# Recognizing the strands and loops of a thioesterase domain

A helical binder that lies across β-strands faces a mixed chemical problem. Nonpolar side chains must be covered, while charged groups and exposed backbone need partners to replace the water they lose. Here the surface belongs to a thioesterase domain-containing protein from Pseudomonadota, and the binder is an 87-residue miniprotein. All structures and outcomes are computed, with each change judged from a predicted complex and none measured.

Target sequence: MPSQPDTEFGIDDARRILGEVFAPWVQDLNLTVERIEHVQPADVADWQPGALLRMPFSERLCRNGGVVCGQALMALADTAMVIANLAANRGYRPMTTVDQTTHFMRAVSSSDVLADARVVRLGRTMSFGHVTLLSATDNKQVAMVSSAFAMLPG

Starting binder: SIVEEIKELIEEFKENSGDPEKALELIKEIIEKLIELIDNGQVSEAIELKDELLSALREQDDFDEETLEVLVILFQRLQIKLQQAMQ

Computed backbone of the complex, before any changes:
């Protein structure tokens, strides 16, 4: 079996990278990759490549009142954008965050959070993206995130 | 005003993005002035102009590795000032 297919970055590759590349405290979020999207569906005209990640609920992520803290939401969004960029790039590429702007819209308690990360533009040296954070319980948006990454040579 | 100065510098950056040394000098000056806006309490204006700079960067797609490394450092400095201003 080929050790590294050139054109087929898939969900198993994303899951391996998620488990190996990120700092131990990011690993403690127990994030999962739900979906990788780098092929446009036939019935979606304004589709963007990306990834859907899940952050399972844990009381360790909460501040008073059982509300998931903003730091966890920001880390989820940043991690989700890294995976989205790799999906759009169709392979591993080192990168670093240039800017992330988060607007918190709704408190989330006792719920997993989904991160729907989309690449707005993948350029030669920078990526620009958007993450929608959703409460998994009711699919309501809890935050919106805009990002810019420096895409480094491999 | 500082706001008008930043807007002029962003336009100059767009005109000079093919010259990496000049482009980086302009980005550095823009970020220093954004920090000045933040220090003056004009945080909302600084965020809007930061988004204008990022939009200009999105249209300019040809930075070398040294420029990208400095860009990351400059934006980290700006982010620290924004966080301090917003508590």
């Amino acid at each position: 079996m080929p050790s590294q297919p050139d054109t087929e970055f898939g969900i198993d590759d994303a899951r391996r990278i998620l488990g190996e590349v990120f700092a131990p405290w990011v690993q403690d979020l127990n994030l999962t990759v739900e979906r990788i999207e780098h092929v446009q569906p036939a019935d979606v005209a304004d589709w963007q490549p990306g990834a859907l990640l899940r952050m399972p609920f844990s009381e360790r992520l909460c501040r008073n009142g059982g509300v998931v803290c903003g730091q966890a939401l920001m880390a989820l969004a940043d991690t989700a954008m890294v995976i989205a960029n790799l999906a759009a790039n169709r392979g591993y590429r080192p990168m670093t965050t240039v800017d992330q702007t988060t607007h918190f819209m709704r408190a989330v308690s006792s719920s997993d959070v989904l991160a729907d990360a989309r690449v707005v533009r993948l350029g030669r040296t920078m990526s620009f993206g958007h993450v929608t954070l959703l409460s998994a319980t009711d699919n309501k948006q809890v935050a919106m995130v805009s990002s810019a990454f420096a895409m480094l040579p491999g | 005003s500082i706001v008008e100065e930043i807007k002029e510098l962003i336009e100059e950056f767009k005109e000079n993005s093919g010259d990496p040394e000049k482009a980086l000098e302009l980005i550095k000056e823009i970020i220093e002035k954004l920090i000045e806006l933040i220090d003056n309490g004009q945080v909302s204006e600084a965020i809007e102009l930061k988004d204008e700079l990022l939009s200009a960067l999105r249209e300019q797609d040809d930075f070398d590795e040294e420029t990208l490394e400095v860009l990351v450092i400059l934006f980290q400095r700006l982010q620290i000032k924004l966080q301090q201003a917003m508590q």

At the start, binder helix 3 faces target D99, T101, R121 and F128. The following loop reaches target R121 and M126, and helix 4 lies over target T96, V98, T125, A150 and P153. Residues numbered above 87 always belong to the target. Each step modifies the baseline, the best design so far.

## 1. K50Q/D61E

As far as binding the target goes, K50Q/D61E is predicted to be strongly detrimental. In the baseline, K50 forms a salt bridge with target D99 and a hydrogen bond to T101, while D61 pairs with target R121. The variant has no reliable pose. Losing the lysine's charge is a plausible cause, though the longer acid may contribute. Neither substitution is kept.

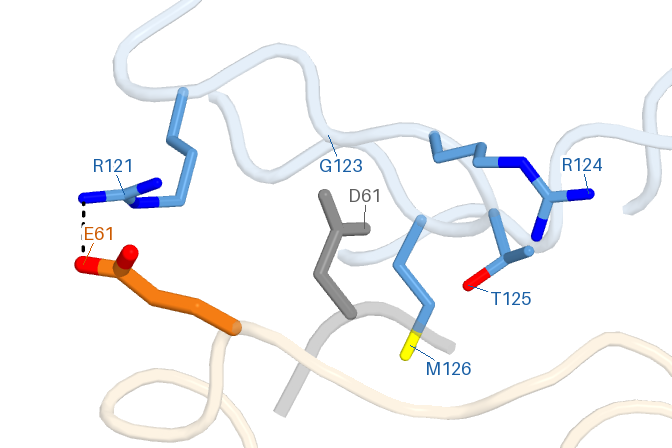
D61E near target R121 and the G123–M126 segment, with the old side chain gray, the new one orange and target residues blue. In every panel, a dashed line is a polar contact in that particular model; the discussion ignores those that don't recur across predictions.

## 2. D51Q/Q79R

If the binder takes on D51Q/Q79R, its engagement with the target will likely be enhanced. On helix 3, D51 has no persistent partner, whereas Q51 packs against target T101 and hydrogen-bonds to it. On helix 4, Q79 only grazes the target, but the longer R79 donates a hydrogen bond to the V98 backbone. Either new contact could explain the gain, and both substitutions enter the baseline.

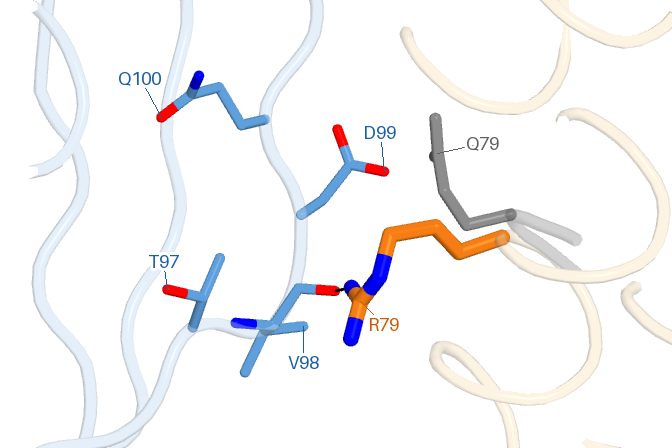
Q79R beside target T97, V98, D99 and Q100.

## 3. Q51R/L54Q

Per the model, Q51R/L54Q probably lowers affinity sharply. Position 51 leaves target T101 for H103. Its helix 3 neighbor, position 54, trades packing against target D99 for hydrogen bonds to D99 and S146, while binder F75 gains contact with D99. The new bonds may not repay the cost of stripping water from polar groups. The baseline stands.

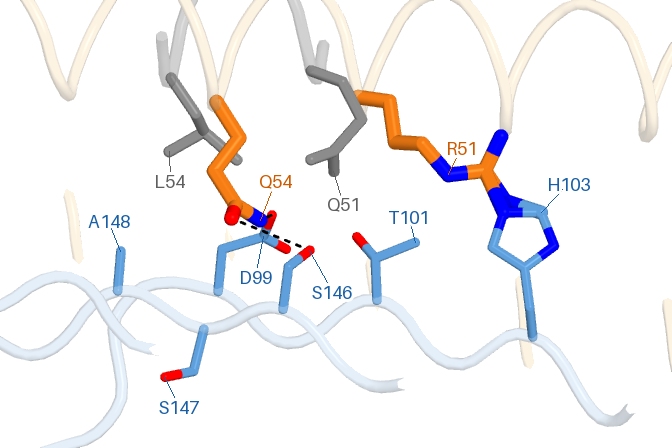
L54Q and Q51R with target D99, T101, H103 and S146.

## 4. F75M/R79Y

For target binding, F75M/R79Y is expected to be detrimental. On helix 4, M75 preserves the packing against target V98 and adds D99, and binder L71 reaches target M126. Y79, however, finds no lasting partner. The lost hydrogen bond to the V98 backbone, or the lost ring at 75, may outweigh the additions. Both are discarded.

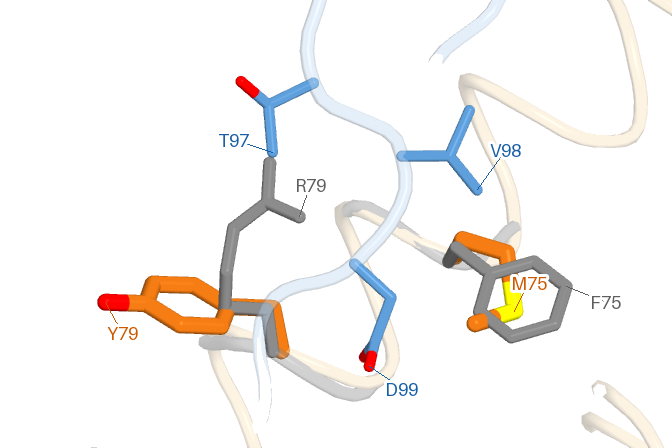
F75M and R79Y facing target T97, V98 and D99.

## 5. R58M

With R58M, engagement with the target will likely be enhanced. This helix 3 position keeps its backbone hydrogen bond to target R121 and its packing against F128, and now packs against R121 too. Methionine plausibly fits because it covers the arginine's hydrocarbon stem without bringing a second positive charge alongside. M58 is carried forward.

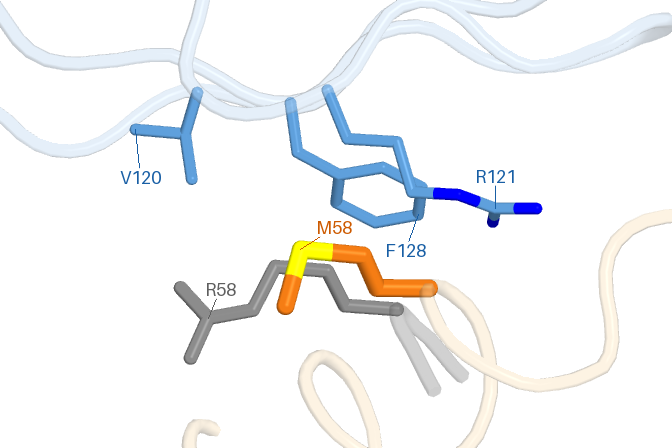
R58M among target V120, R121 and F128.

## 6. K50I/E65F

The model suggests that K50I/E65F greatly lowers affinity. Isoleucine cannot reproduce the polar bonds from K50 to target D99 and T101, and phenylalanine adds bulk where E65, on helix 4, rests against target P153. No dependable pose emerges. The echo of step 1 implicates the lysine, although neither step changes it alone. The pair is dropped.

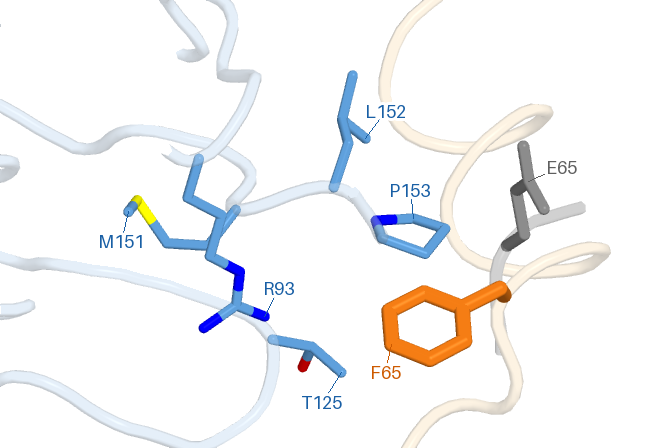
E65F near target T125, M151, L152 and P153.

## 7. L57A/F63L

As far as binding goes, L57A/F63L is predicted to be detrimental. L57 on helix 3 packs against target F128, and F63 in the loop covers M126 and hydrogen-bonds to T125 through backbone. Both smaller replacements merely brush the target. Binder M58 and D61 gain packing, but K50, M58 and D62 lose polar links to target T101, R121 and R124, respectively. Shrinking both side chains may unseat the binder, and the baseline is retained.

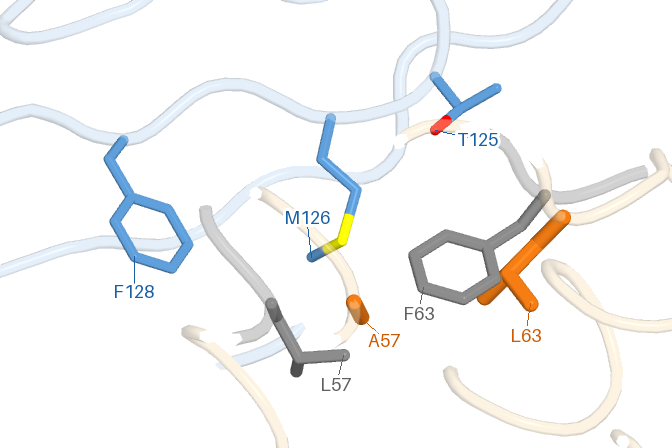
F63L and L57A beside target T125, M126 and F128.

## 8. M58F/E59Y

If the binder adopts M58F/E59Y, engagement will likely be impaired. F58 keeps the methionine's contacts and adds target V120, while its neighbor Y59 loses the glutamate's faint contact with target R121. The contacts do not explain the decline, though a rigid ring or the removal of a charge complementary to R121 might. Neither is kept.

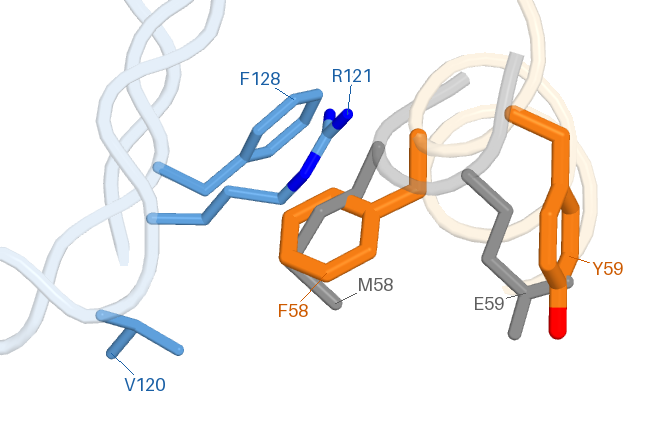
M58F and E59Y near target V120, R121 and F128.

## 9. D61Q/R79F

Per the model, D61Q/R79F probably weakens binding substantially. In this baseline, loop residue D61 hydrogen-bonds to the backbone of target R124, and R79 to that of V98. Q61 has no regular partner, and F79, whose ring cannot supply such a bond, only skims target Q100. Losing both attachments is a reasonable explanation. The baseline is unchanged.

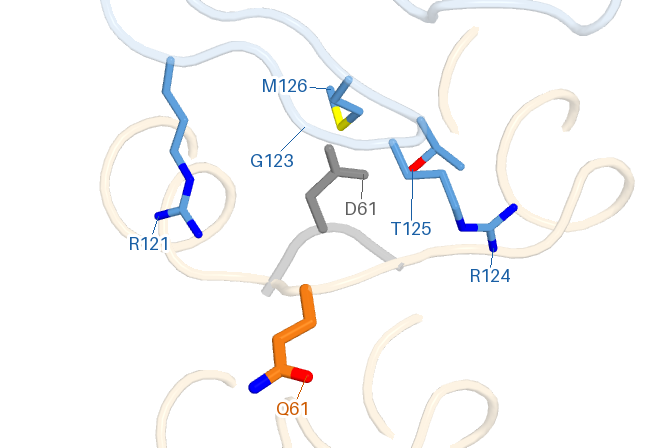
D61Q near target R121, G123, R124, T125 and M126.

## 10. S44E/L57M

In terms of binding, S44E/L57M is predicted to be beneficial. Position 44, on helix 3, has no sustained target contact with either side chain. Position 57 shifts its packing from target F128 to M126. Flexible methionine may fit this nonpolar patch better, but an indirect effect of E44 cannot be excluded. Both join the baseline.

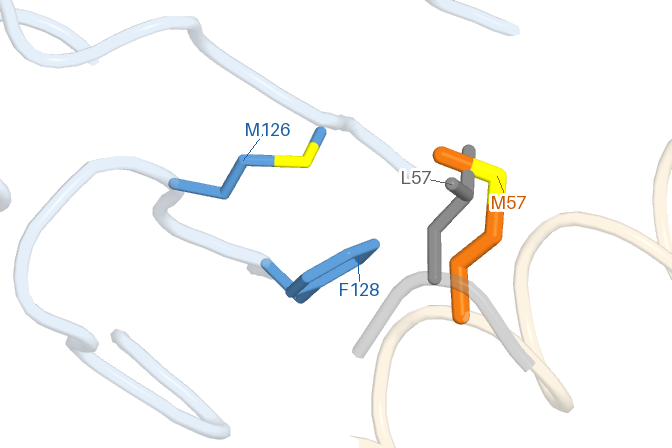
L57M beside target M126 and F128.

## 11. E65D/R79M

With E65D/R79M, engagement will likely be impaired. The shorter D65 gives up target P153 and only grazes R124 and T125. M79 stays near target V98 but lacks a donor for its backbone. Binder F63 gains a backbone hydrogen bond to target R124, apparently too little compensation. The pair is set aside.

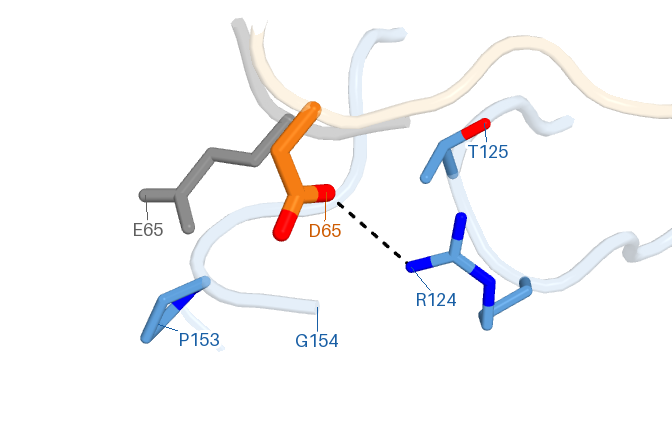
E65D near target R124, T125 and P153.

## 12. M58A/Q60H

According to the model, M58A/Q60H probably causes a large drop in affinity. A58 retains the backbone bond to target R121 and contact with F128, but no longer packs against V120 or R121. Loop position 60 has no stable partner before or after, while binder D61 gains bonds to target T125. The lost packing is the likelier cause. Neither substitution is retained.

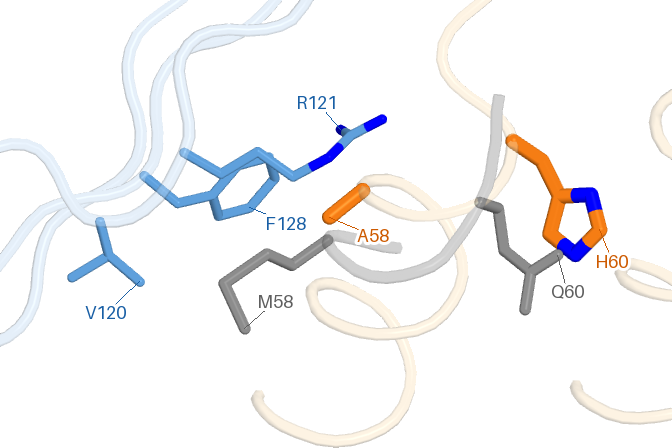
M58A and Q60H with target V120, R121 and F128.

## 13. Q60D/R79T

As far as binding the target goes, Q60D/R79T is expected to be detrimental. Position 60 again makes no consistent contact. Threonine can donate a hydrogen bond, but T79 seems too short to reach the target V98 backbone and scarcely meets D99. The baseline keeps Q60 and R79.

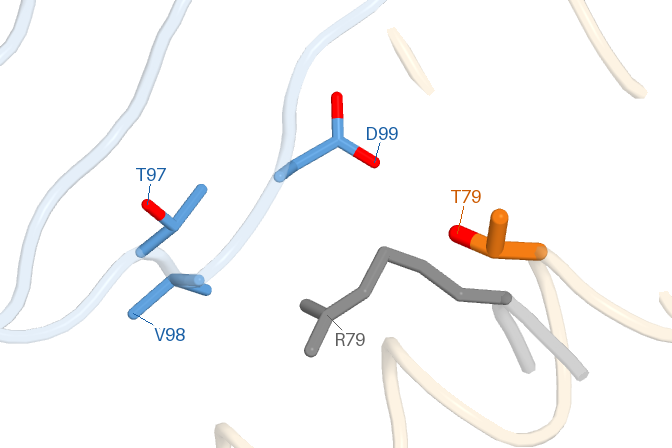
R79T facing target T97, V98 and D99.

## 14. F63V/L71I

If the binder takes on F63V/L71I, engagement will likely be enhanced. V63 keeps the loop's backbone hydrogen bond to target T125 but gives up packing against M126. On helix 4, I71 lightly touches target V98, where leucine had no steady contact. These contacts leave the gain largely unexplained, though M57 may already cover target M126 adequately. Both substitutions are carried forward.

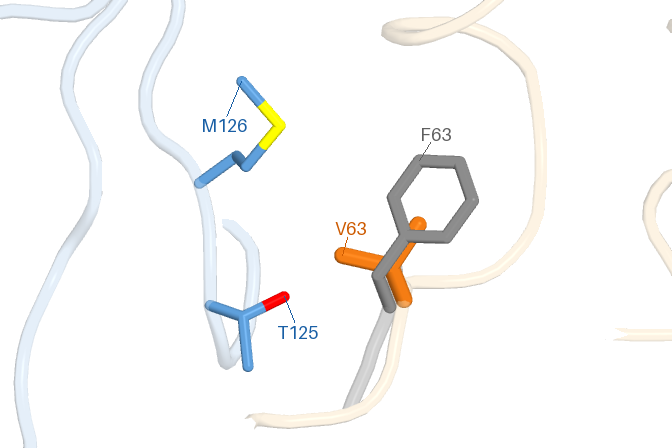
F63V beside target T125 and M126.

## 15. E65I

Per the model, E65I probably leaves affinity about the same. Both side chains pack against target P153, suggesting that this helix 4 position contributes through its carbon atoms and does not need a charge. E65 stays in the baseline.

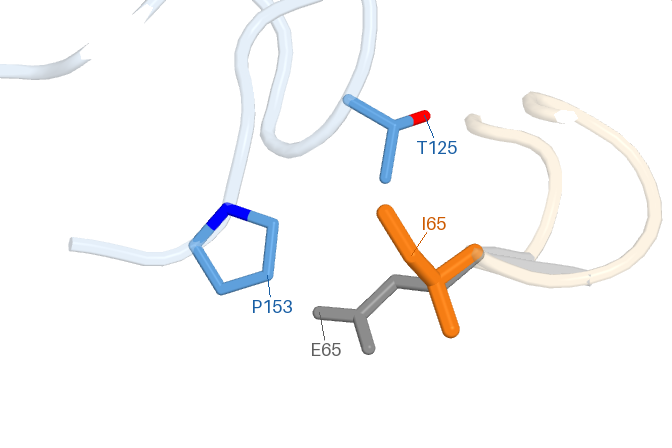
E65I near target T125 and P153.

## 16. M57L/V63P

For binding, M57L/V63P is predicted to be roughly neutral. L57 keeps target F128 but releases M126, which P63 now covers while preserving the backbone bond to T125. Binder D62 shifts toward target T125 and M126, while M58 loses target V120 and Q60 its backbone bond to R121. Gains and losses appear to balance, and the baseline stands.

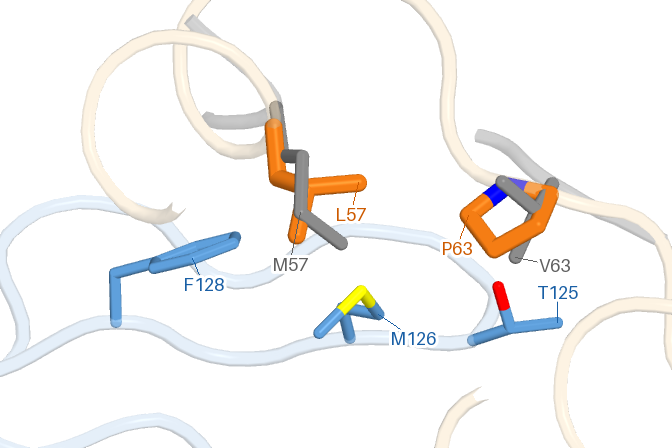
V63P and M57L with target T125, M126 and F128.

## What this surface asks of a binder

The best design, S44E/D51Q/L57M/R58M/F63V/L71I/Q79R, has a confidently modelled interface and is predicted to bind far better than the start.

Final binder: SIVEEIKELIEEFKENSGDPEKALELIKEIIEKLIELIDNGQVEEAIELKQELLSAMMEQDDVDEETLEVIVILFQRLRIKLQQAMQ

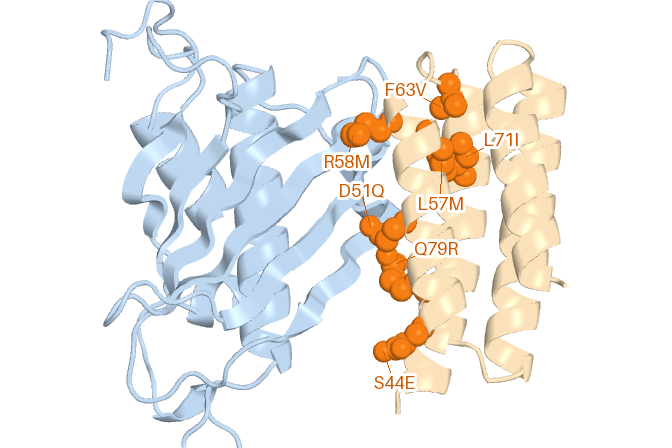
The final complex, with the target pale blue, the binder pale orange and side chains that differ from the start as orange spheres.

Along the strands, the predictions favor binder K50 opposite target D99 and T101, Q51 beside T101, and nonpolar L54 against D99. Binder V72 and F75 cover target T96 and V98. Arginine is favored at 79, where every replacement accompanies a decline, although none is tested alone and its bond to the V98 backbone is not a steady feature of the final model.

Around target V120, R121, M126 and F128, the predictions favor long, flexible, nonpolar side chains, with the clearest evidence for M58 and some leeway at 57. In the binder's loop, D62 pairs with target R121, and a compact valine or proline at 63 holds the backbone bond to T125. Binder L68 covers target T125, M126 and A150, while either glutamate or isoleucine at 65 can rest on P153.

On the evidence of paired substitutions, the predictions discourage removing the charge at 50, replacing D61, combining arginine at 51 with a polar residue at 54, trimming 57 or 58 to alanine, and placing a ring at 58.